A phenylalanine, next to a tyrosine on one of the target's helices, gave this site its character: a helix of the starting binder gathered around its ring. The target was a DUF3850 domain-containing protein from Flavobacteriales, possibly just one domain of it, and the binder was a 70-residue minibinder. All structures and outcomes here came from computational prediction, and none was measured in an assay.

Target: MRVHELKVKQPFYDDLYFQKKSFEVRLNDRNYKKGDILHLKEFPKENFEKQTGLFREVIYILEGGEYGIKKDYVVLGLKKIEIK

Starting binder: MTKEELEEIFGGNSEGMLKVNMELAKKLGKYVLYPDTDDPEYLEELREANPDFKVVGRKSKVDFAAKVLS

Modelled complex:
Amino acid sequence: MRVHELKVKQPFYDDLYFQKKSFEVRLNDRNYKKGDILHLKEFPKENFEKQTGLFREVIYILEGGEYGIKKDYVVLGLKKIEIK
Amino acid sequence: MTKEELEEIFGGNSEGMLKVNMELAKKLGKYVLYPDTDDPEYLEELREANPDFKVVGRKSKVDFAAKVLS
């Protein structure tokens, strides 16, 4: 399990927070794996580093090259982290 | 865990924040959302959208976490 800090612009940040959005589309520069954690932070934002942000688990990965999605991108399906 | 330790963790370290969030969730039975605001309308809307999360505003987050983890 790895933790990836990612910048998210509005309105997509609030859409994640309010659970209107449950995915991220990203350049696959981090070798994302199912079970990895995203630490999503609003950007731009004053005092960006001090924000708590949002944590989500990667539960699904769609690689690009299909459906009009560029080949070097992925779609990450996200859910809240399960309490064990 | 002290308030000073929590203030440092909430100030930047993703892995530290995740660890604290998971420890809180074990004690509470639900995860905590820490929106960077104390706007009561925003907080209430967030609570309504996230009934399975505890929502704690910016001003209260350190005190809340310290109390639960004490």

Each step mutated the incumbent, the best design so far, and was compared with it.

## Step 1: Gly12→Val

The binder's loop residue Gly12 grazed target Lys41 and Glu49. Gly12→Val was predicted to be strongly deleterious, and the model could not place the variant reliably. The loop may have needed glycine's backbone freedom or lacked room for a branched side chain.

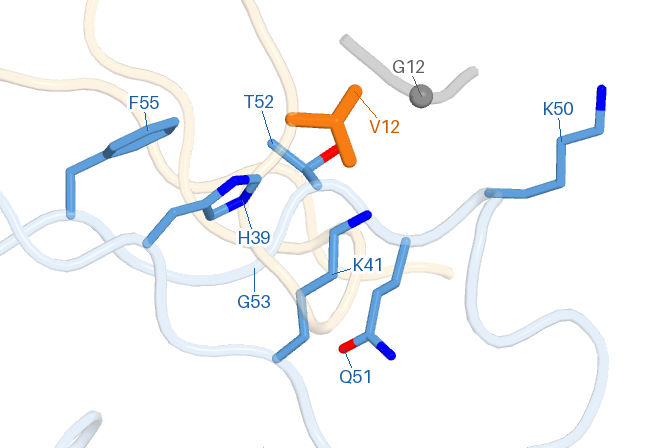
Gly12→Val laid onto the incumbent's pose near target Lys41, Lys50 and Thr52, with old side chains gray, new ones orange and target residues blue. Dashes in these pictures mark polar contacts in a single prediction; some don't hold up in repeat predictions, and the text doesn't count them.

## Step 2: Tyr31→Gln

Binder Tyr31, in a loop, lay against target Ile81, Glu82 and Ile83 and hydrogen-bonded to the Glu82 backbone. Tyr31→Gln was predicted to stabilize the complex, and the variant became the incumbent. Glutamine still touched Ile83 but bonded to the Ile81 backbone instead, while binder Met22 gained contact with Ile81. A flexible amide probably suited this stretch of backbone better than a bulky ring.

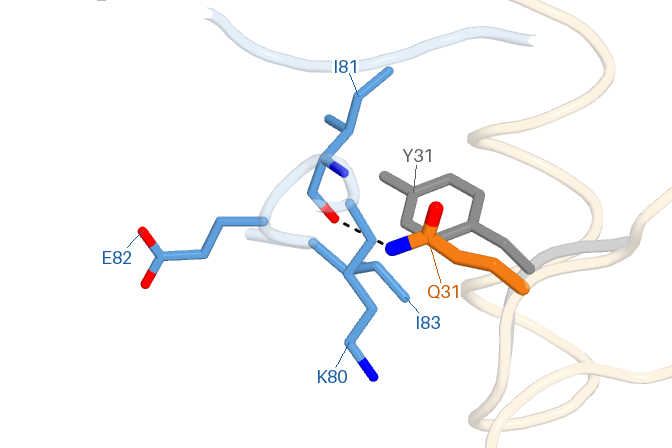
Tyr31→Gln beside target Ile81, Glu82 and Ile83.

## Step 3: Lys26→Gln/Leu46→Met

In the binder, Lys26 on helix 2 brushed target Ile83 and Lys84, and Leu46 on helix 3 rested on target Tyr17 and Phe18. The double mutant was less likely to bind, by the model. Both new residues kept the old contacts, although binder Asn50 no longer packed against target Gln19. Neither mutation could be blamed individually.

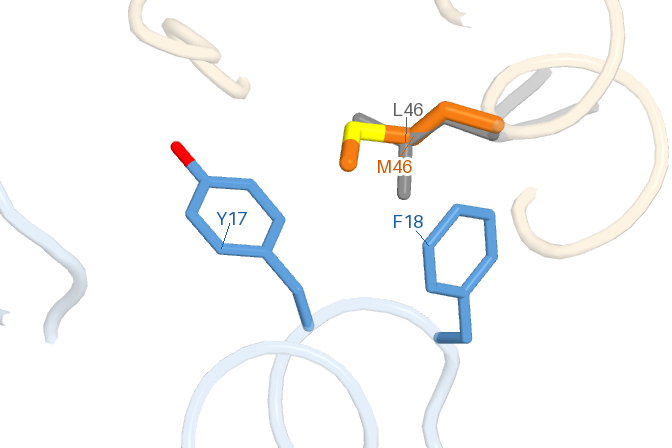
Leu46→Met against target Tyr17 and Phe18.

## Step 4: Gly11→Ser/Leu46→Val

Binder Gly11, in a loop, skimmed target Glu49 and Lys50, while Leu46 met the Tyr17 and Phe18 rings. This pair was predicted to be beneficial, and both mutations were carried forward. Their own partners stayed the same, but binder Glu15, Met17 and Met22 gained contact with target Val3, His39 and Ile83, respectively. Helix 2 may have settled more closely, though which mutation helped remained unknown.

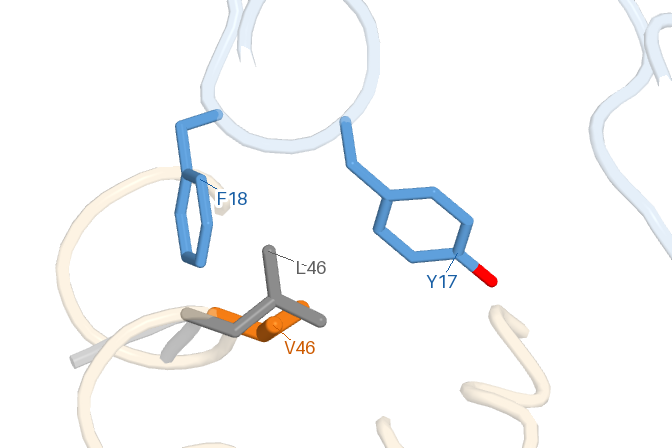
Leu46→Val against target Tyr17 and Phe18.

## Step 5: Lys30→Ala

The binder's loop residue Lys30 had no consistent partner on the target. With Lys30→Ala, the design was far less likely to bind, by the model, and its pose was uncertain. Interface contacts did not explain this; the lysine may have supported the binder's own fold.

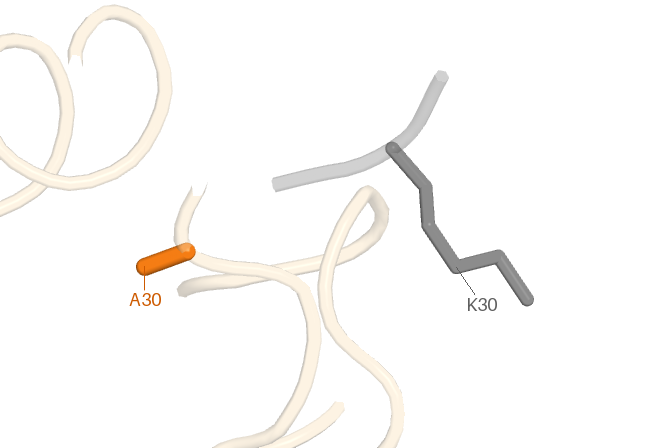
Lys30→Ala laid onto the incumbent's pose, with no target residue near enough to draw.

## Step 6: Glu45→Thr

Binder Glu45, on helix 3, leaned on target Phe18. Glu45→Thr was predicted to destabilize the complex. Threonine still reached the ring, but binder Glu15 and Met22 lost their contacts with target Val3 and Ile83. Threonine favors helices less than glutamate does, which could have shifted the binder.

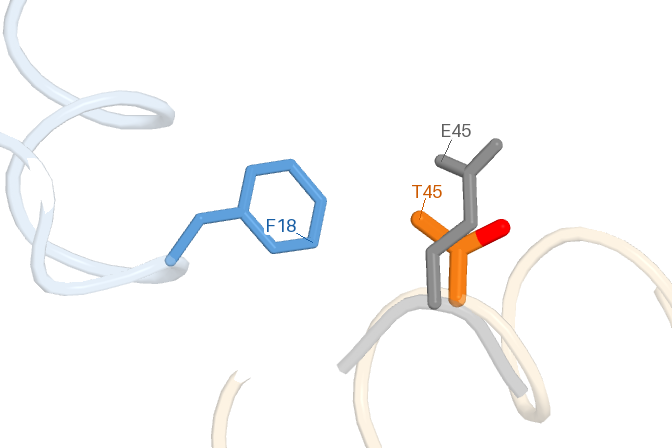
Glu45→Thr beside target Phe18.

## Step 7: Gln31→Met

Binder Gln31 hydrogen-bonded to the backbone of target Ile81 and touched Ile83. The prediction for Gln31→Met was strongly deleterious. Methionine kept the Ile83 contact but lost the hydrogen bond. Since tyrosine and glutamine had both bonded to the target's backbone, a polar tip appeared to matter here.

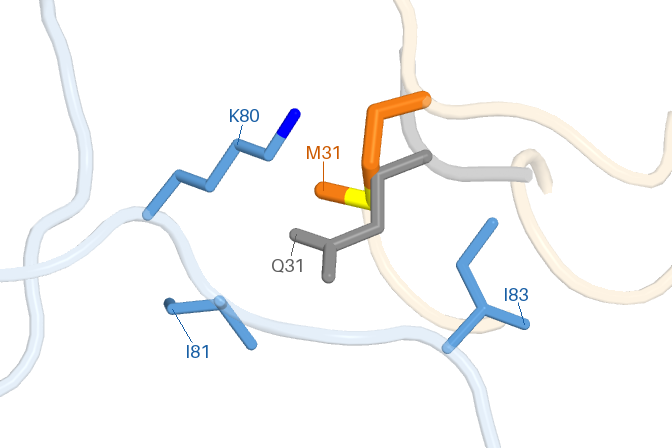
Gln31→Met near target Lys80, Ile81 and Ile83.

## Step 8: Leu18→Asp

From helix 2, binder Leu18 nestled against target Ile37 and Phe55. Leu18→Asp was predicted to destabilize the complex severely, and no trustworthy pose emerged. Burying a carboxylate on this hydrophobic patch would likely have stripped away its water without supplying a polar partner.

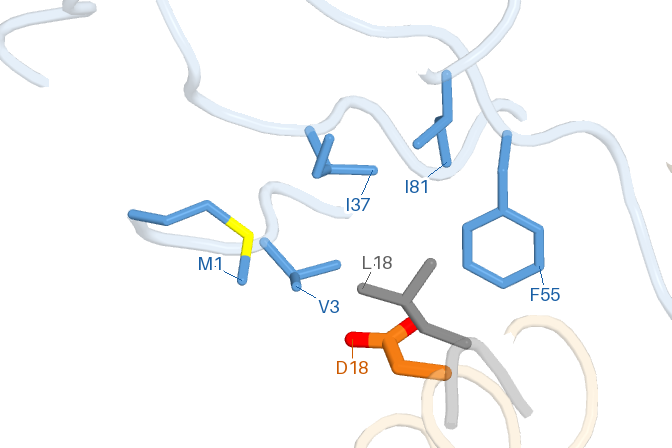
Leu18→Asp laid onto the incumbent's pose near target Val3, Ile37 and Phe55.

## Step 9: Leu33→Phe

The binder's loop residue Leu33 sat against target Tyr17. By the model, Leu33→Phe made binding much less likely. The ring touched target Leu54 as well as Tyr17, but neighboring binder Tyr34 lost a backbone hydrogen bond to Tyr17, and binder Met22 and Asn50 lost packing contacts. The extra bulk probably pushed the surfaces out of alignment.

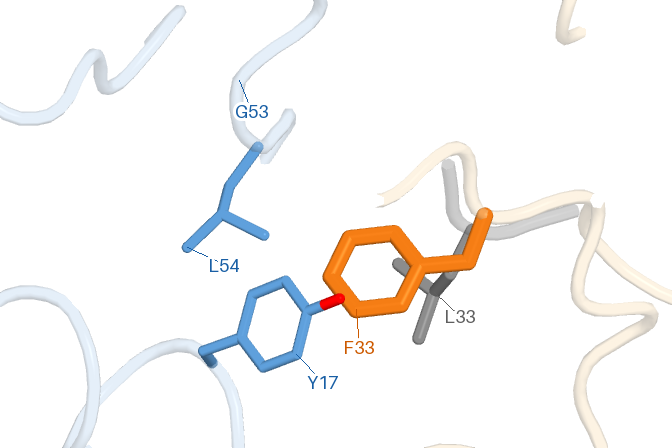
Leu33→Phe among target Tyr17, Gly53 and Leu54.

## Step 10: Asn50→Tyr

Binder Asn50, in the loop after helix 3, hydrogen-bonded to the backbone of target Tyr17 and to Gln19, which it also lay against. Asn50→Tyr was predicted to be highly deleterious, leaving the binder's placement in doubt. A long aromatic side chain presumably could not reproduce the short amide's bonding geometry.

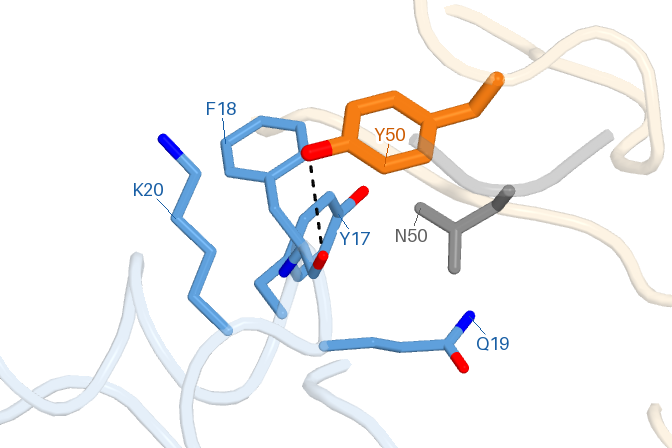
Asn50→Tyr near target Tyr17, Phe18 and Gln19.

## Step 11: Ala25→Arg

Binder Ala25, on helix 2, set its methyl group against target Ile83. Ala25→Arg left the design far less likely to bind, by the model, with no dependable pose. A long, charged side chain was probably a poor match for this close nonpolar contact.

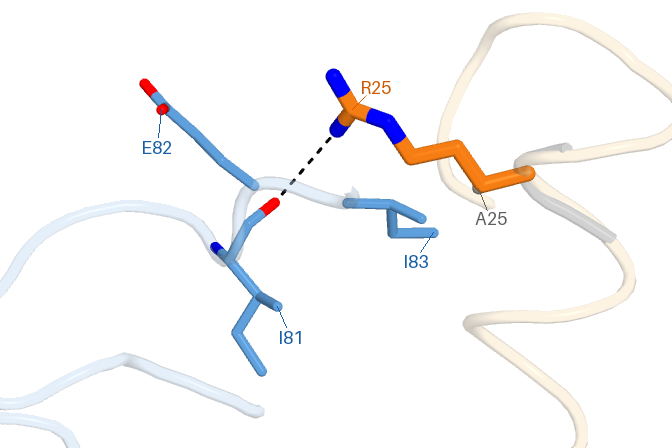
Ala25→Arg near target Ile81, Glu82 and Ile83.

## Step 12: Asn50→Phe

Binder Asn50 still held its hydrogen bonds to target Gln19 and the Tyr17 backbone. Asn50→Phe was predicted to destabilize the complex greatly, and its pose was unresolved. With or without a hydroxyl, then, a ring fared badly, suggesting a need for a compact polar group.

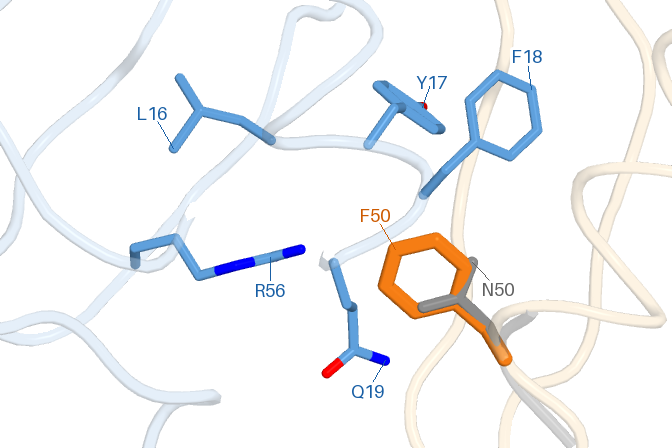
Asn50→Phe laid onto the incumbent's pose near target Tyr17, Phe18 and Gln19.

## Step 13: Ala25→Ser

The incumbent's Ala25 faced target Ile83. Ala25→Ser was predicted to be deleterious, though less so than arginine. Serine kept the contact, but binder Met22 lost its own with Ile83. Small size alone seemed insufficient: a hydroxyl likely suited both the isoleucine and the helix less well.

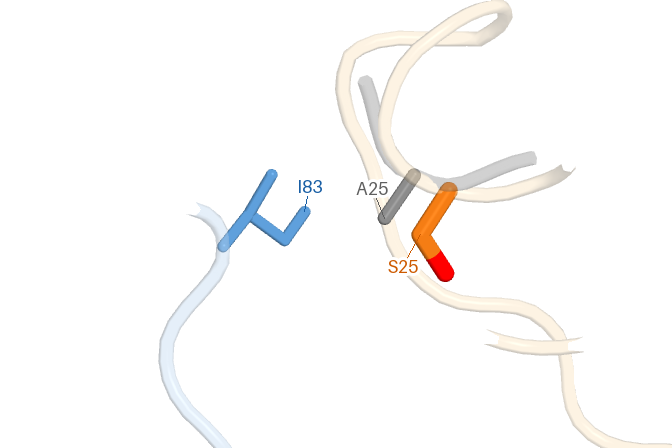
Ala25→Ser against target Ile83.

## Step 14: Lys61→Leu

Binder Lys61, on helix 4, hydrogen-bonded to target Thr52. Lys61→Leu made the design more likely to bind, by the model, and joined the incumbent. Leucine only grazed Thr52, but the backbone of binder Tyr34 now bonded to that threonine, and binder Ser11 and Asp36 gained contact with target Lys50 and Gln51, respectively. Hydrogen bonds from binder Ser14 to target Glu5 and from Tyr34 to target Tyr17 disappeared. Removing the lysine may have let this target loop settle against the binder's backbone.

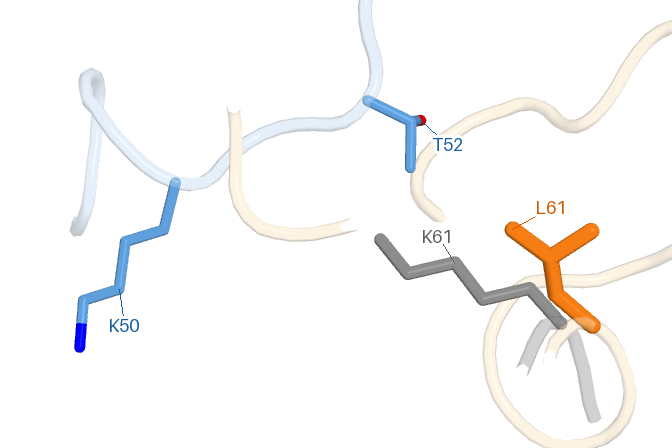
Lys61→Leu near target Lys50 and Thr52.

## Step 15: Glu45→Ala/Asp52→Asn

Binder Glu45 touched target Phe18, and the binder's loop residue Asp52 formed a salt bridge with target Lys80. Together, the mutations were predicted to be strongly deleterious. Alanine still met Phe18, whereas the uncharged asparagine found no lasting partner. The lost salt bridge was a plausible cause, but Glu45 had also been sensitive to replacement in step 6.

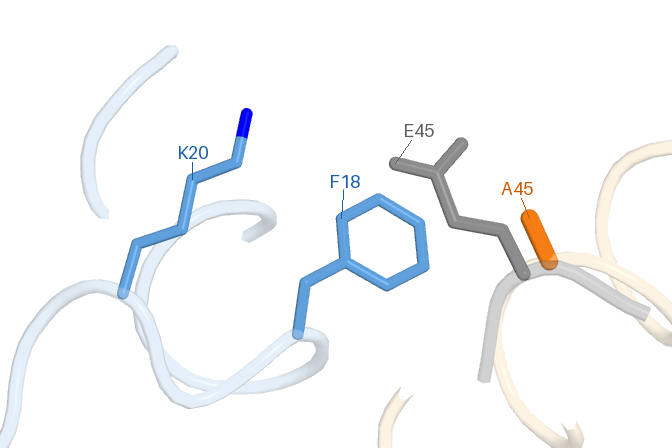
Glu45→Ala near target Phe18 and Lys20.

## Step 16: Asn21→Met

Binder Asn21, on helix 2, made only glancing contact with target Phe55. Asn21→Met was predicted to destabilize the complex substantially. Methionine packed against Phe55 and target Ile81, yet binder Asp36 lost a backbone hydrogen bond to target Thr52. The added hydrophobic contact may have come at the price of crowding the interface.

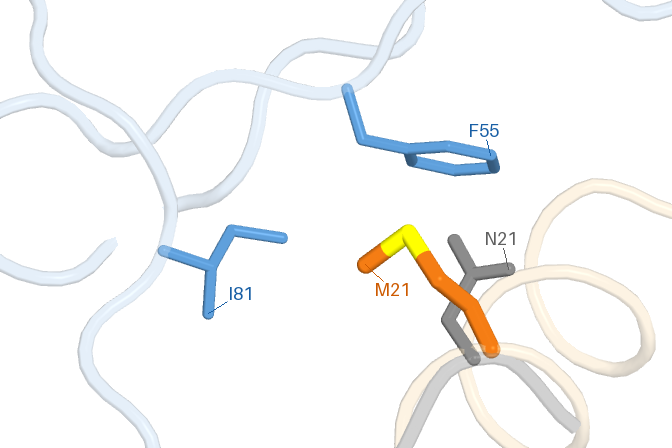
Asn21→Met against target Phe55 and Ile81.

## Step 17: Ser11→Asn/Ala25→Leu

Binder Ser11 rested on target Lys50, and Ala25 on target Ile83. The model rated the double mutant less likely to bind. Both new side chains kept those partners, but binder Gln31 lost contact with Ile83. Leucine may have crowded it out, although the two mutations were not separated.

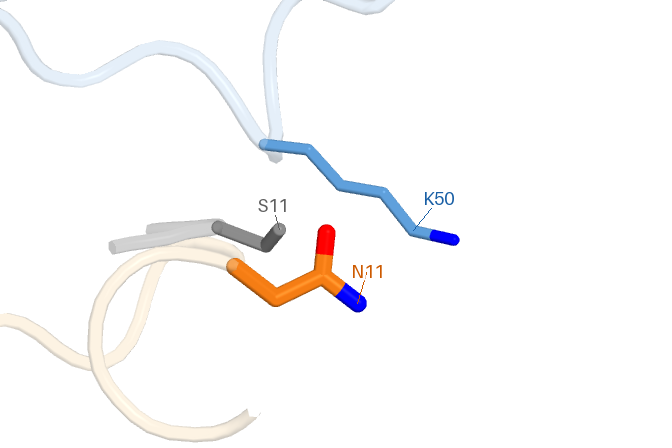
Ser11→Asn beside target Lys50.

## What the target favored

The best design was the incumbent from step 14, carrying Gly11→Ser/Tyr31→Gln/Leu46→Val/Lys61→Leu. It was far more likely to bind than the start, by the model, and its interface was predicted with confidence.

Final binder: MTKEELEEIFSGNSEGMLKVNMELAKKLGKQVLYPDTDDPEYLEEVREANPDFKVVGRKSLVDFAAKVLS

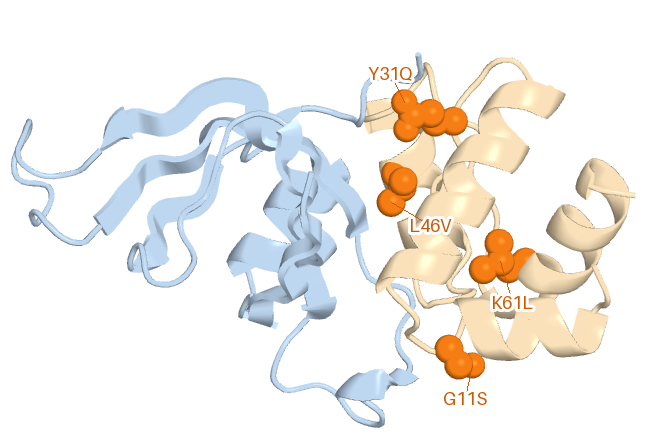
The final complex, with the target pale blue, the binder pale orange and side chains that differ from the start as orange spheres.

The predictions favored closely fitted nonpolar side chains: binder Leu18 on target Ile37 and Phe55, Leu33 on target Tyr17, and Ala25 on target Ile83. Binder Met17 also covered target Phe55, while Tyr42, Glu45, Val46 and Ala49 surrounded target Phe18.

Polar groups were favored where they had specific partners: amides at binder positions 31 and 50, bonding to the target's backbone, and possibly an acid at 52, facing target Lys80. At binder position 61, leucine was preferred to lysine, apparently leaving target Thr52 to the binder's backbone.

The predictions argued against charge at binder positions 18 and 25, rings at 33 and 50, and methionine at 21 or 31. They also favored keeping binder Gly12, Lys30 and Glu45, even though the first two had little or no contact with the target.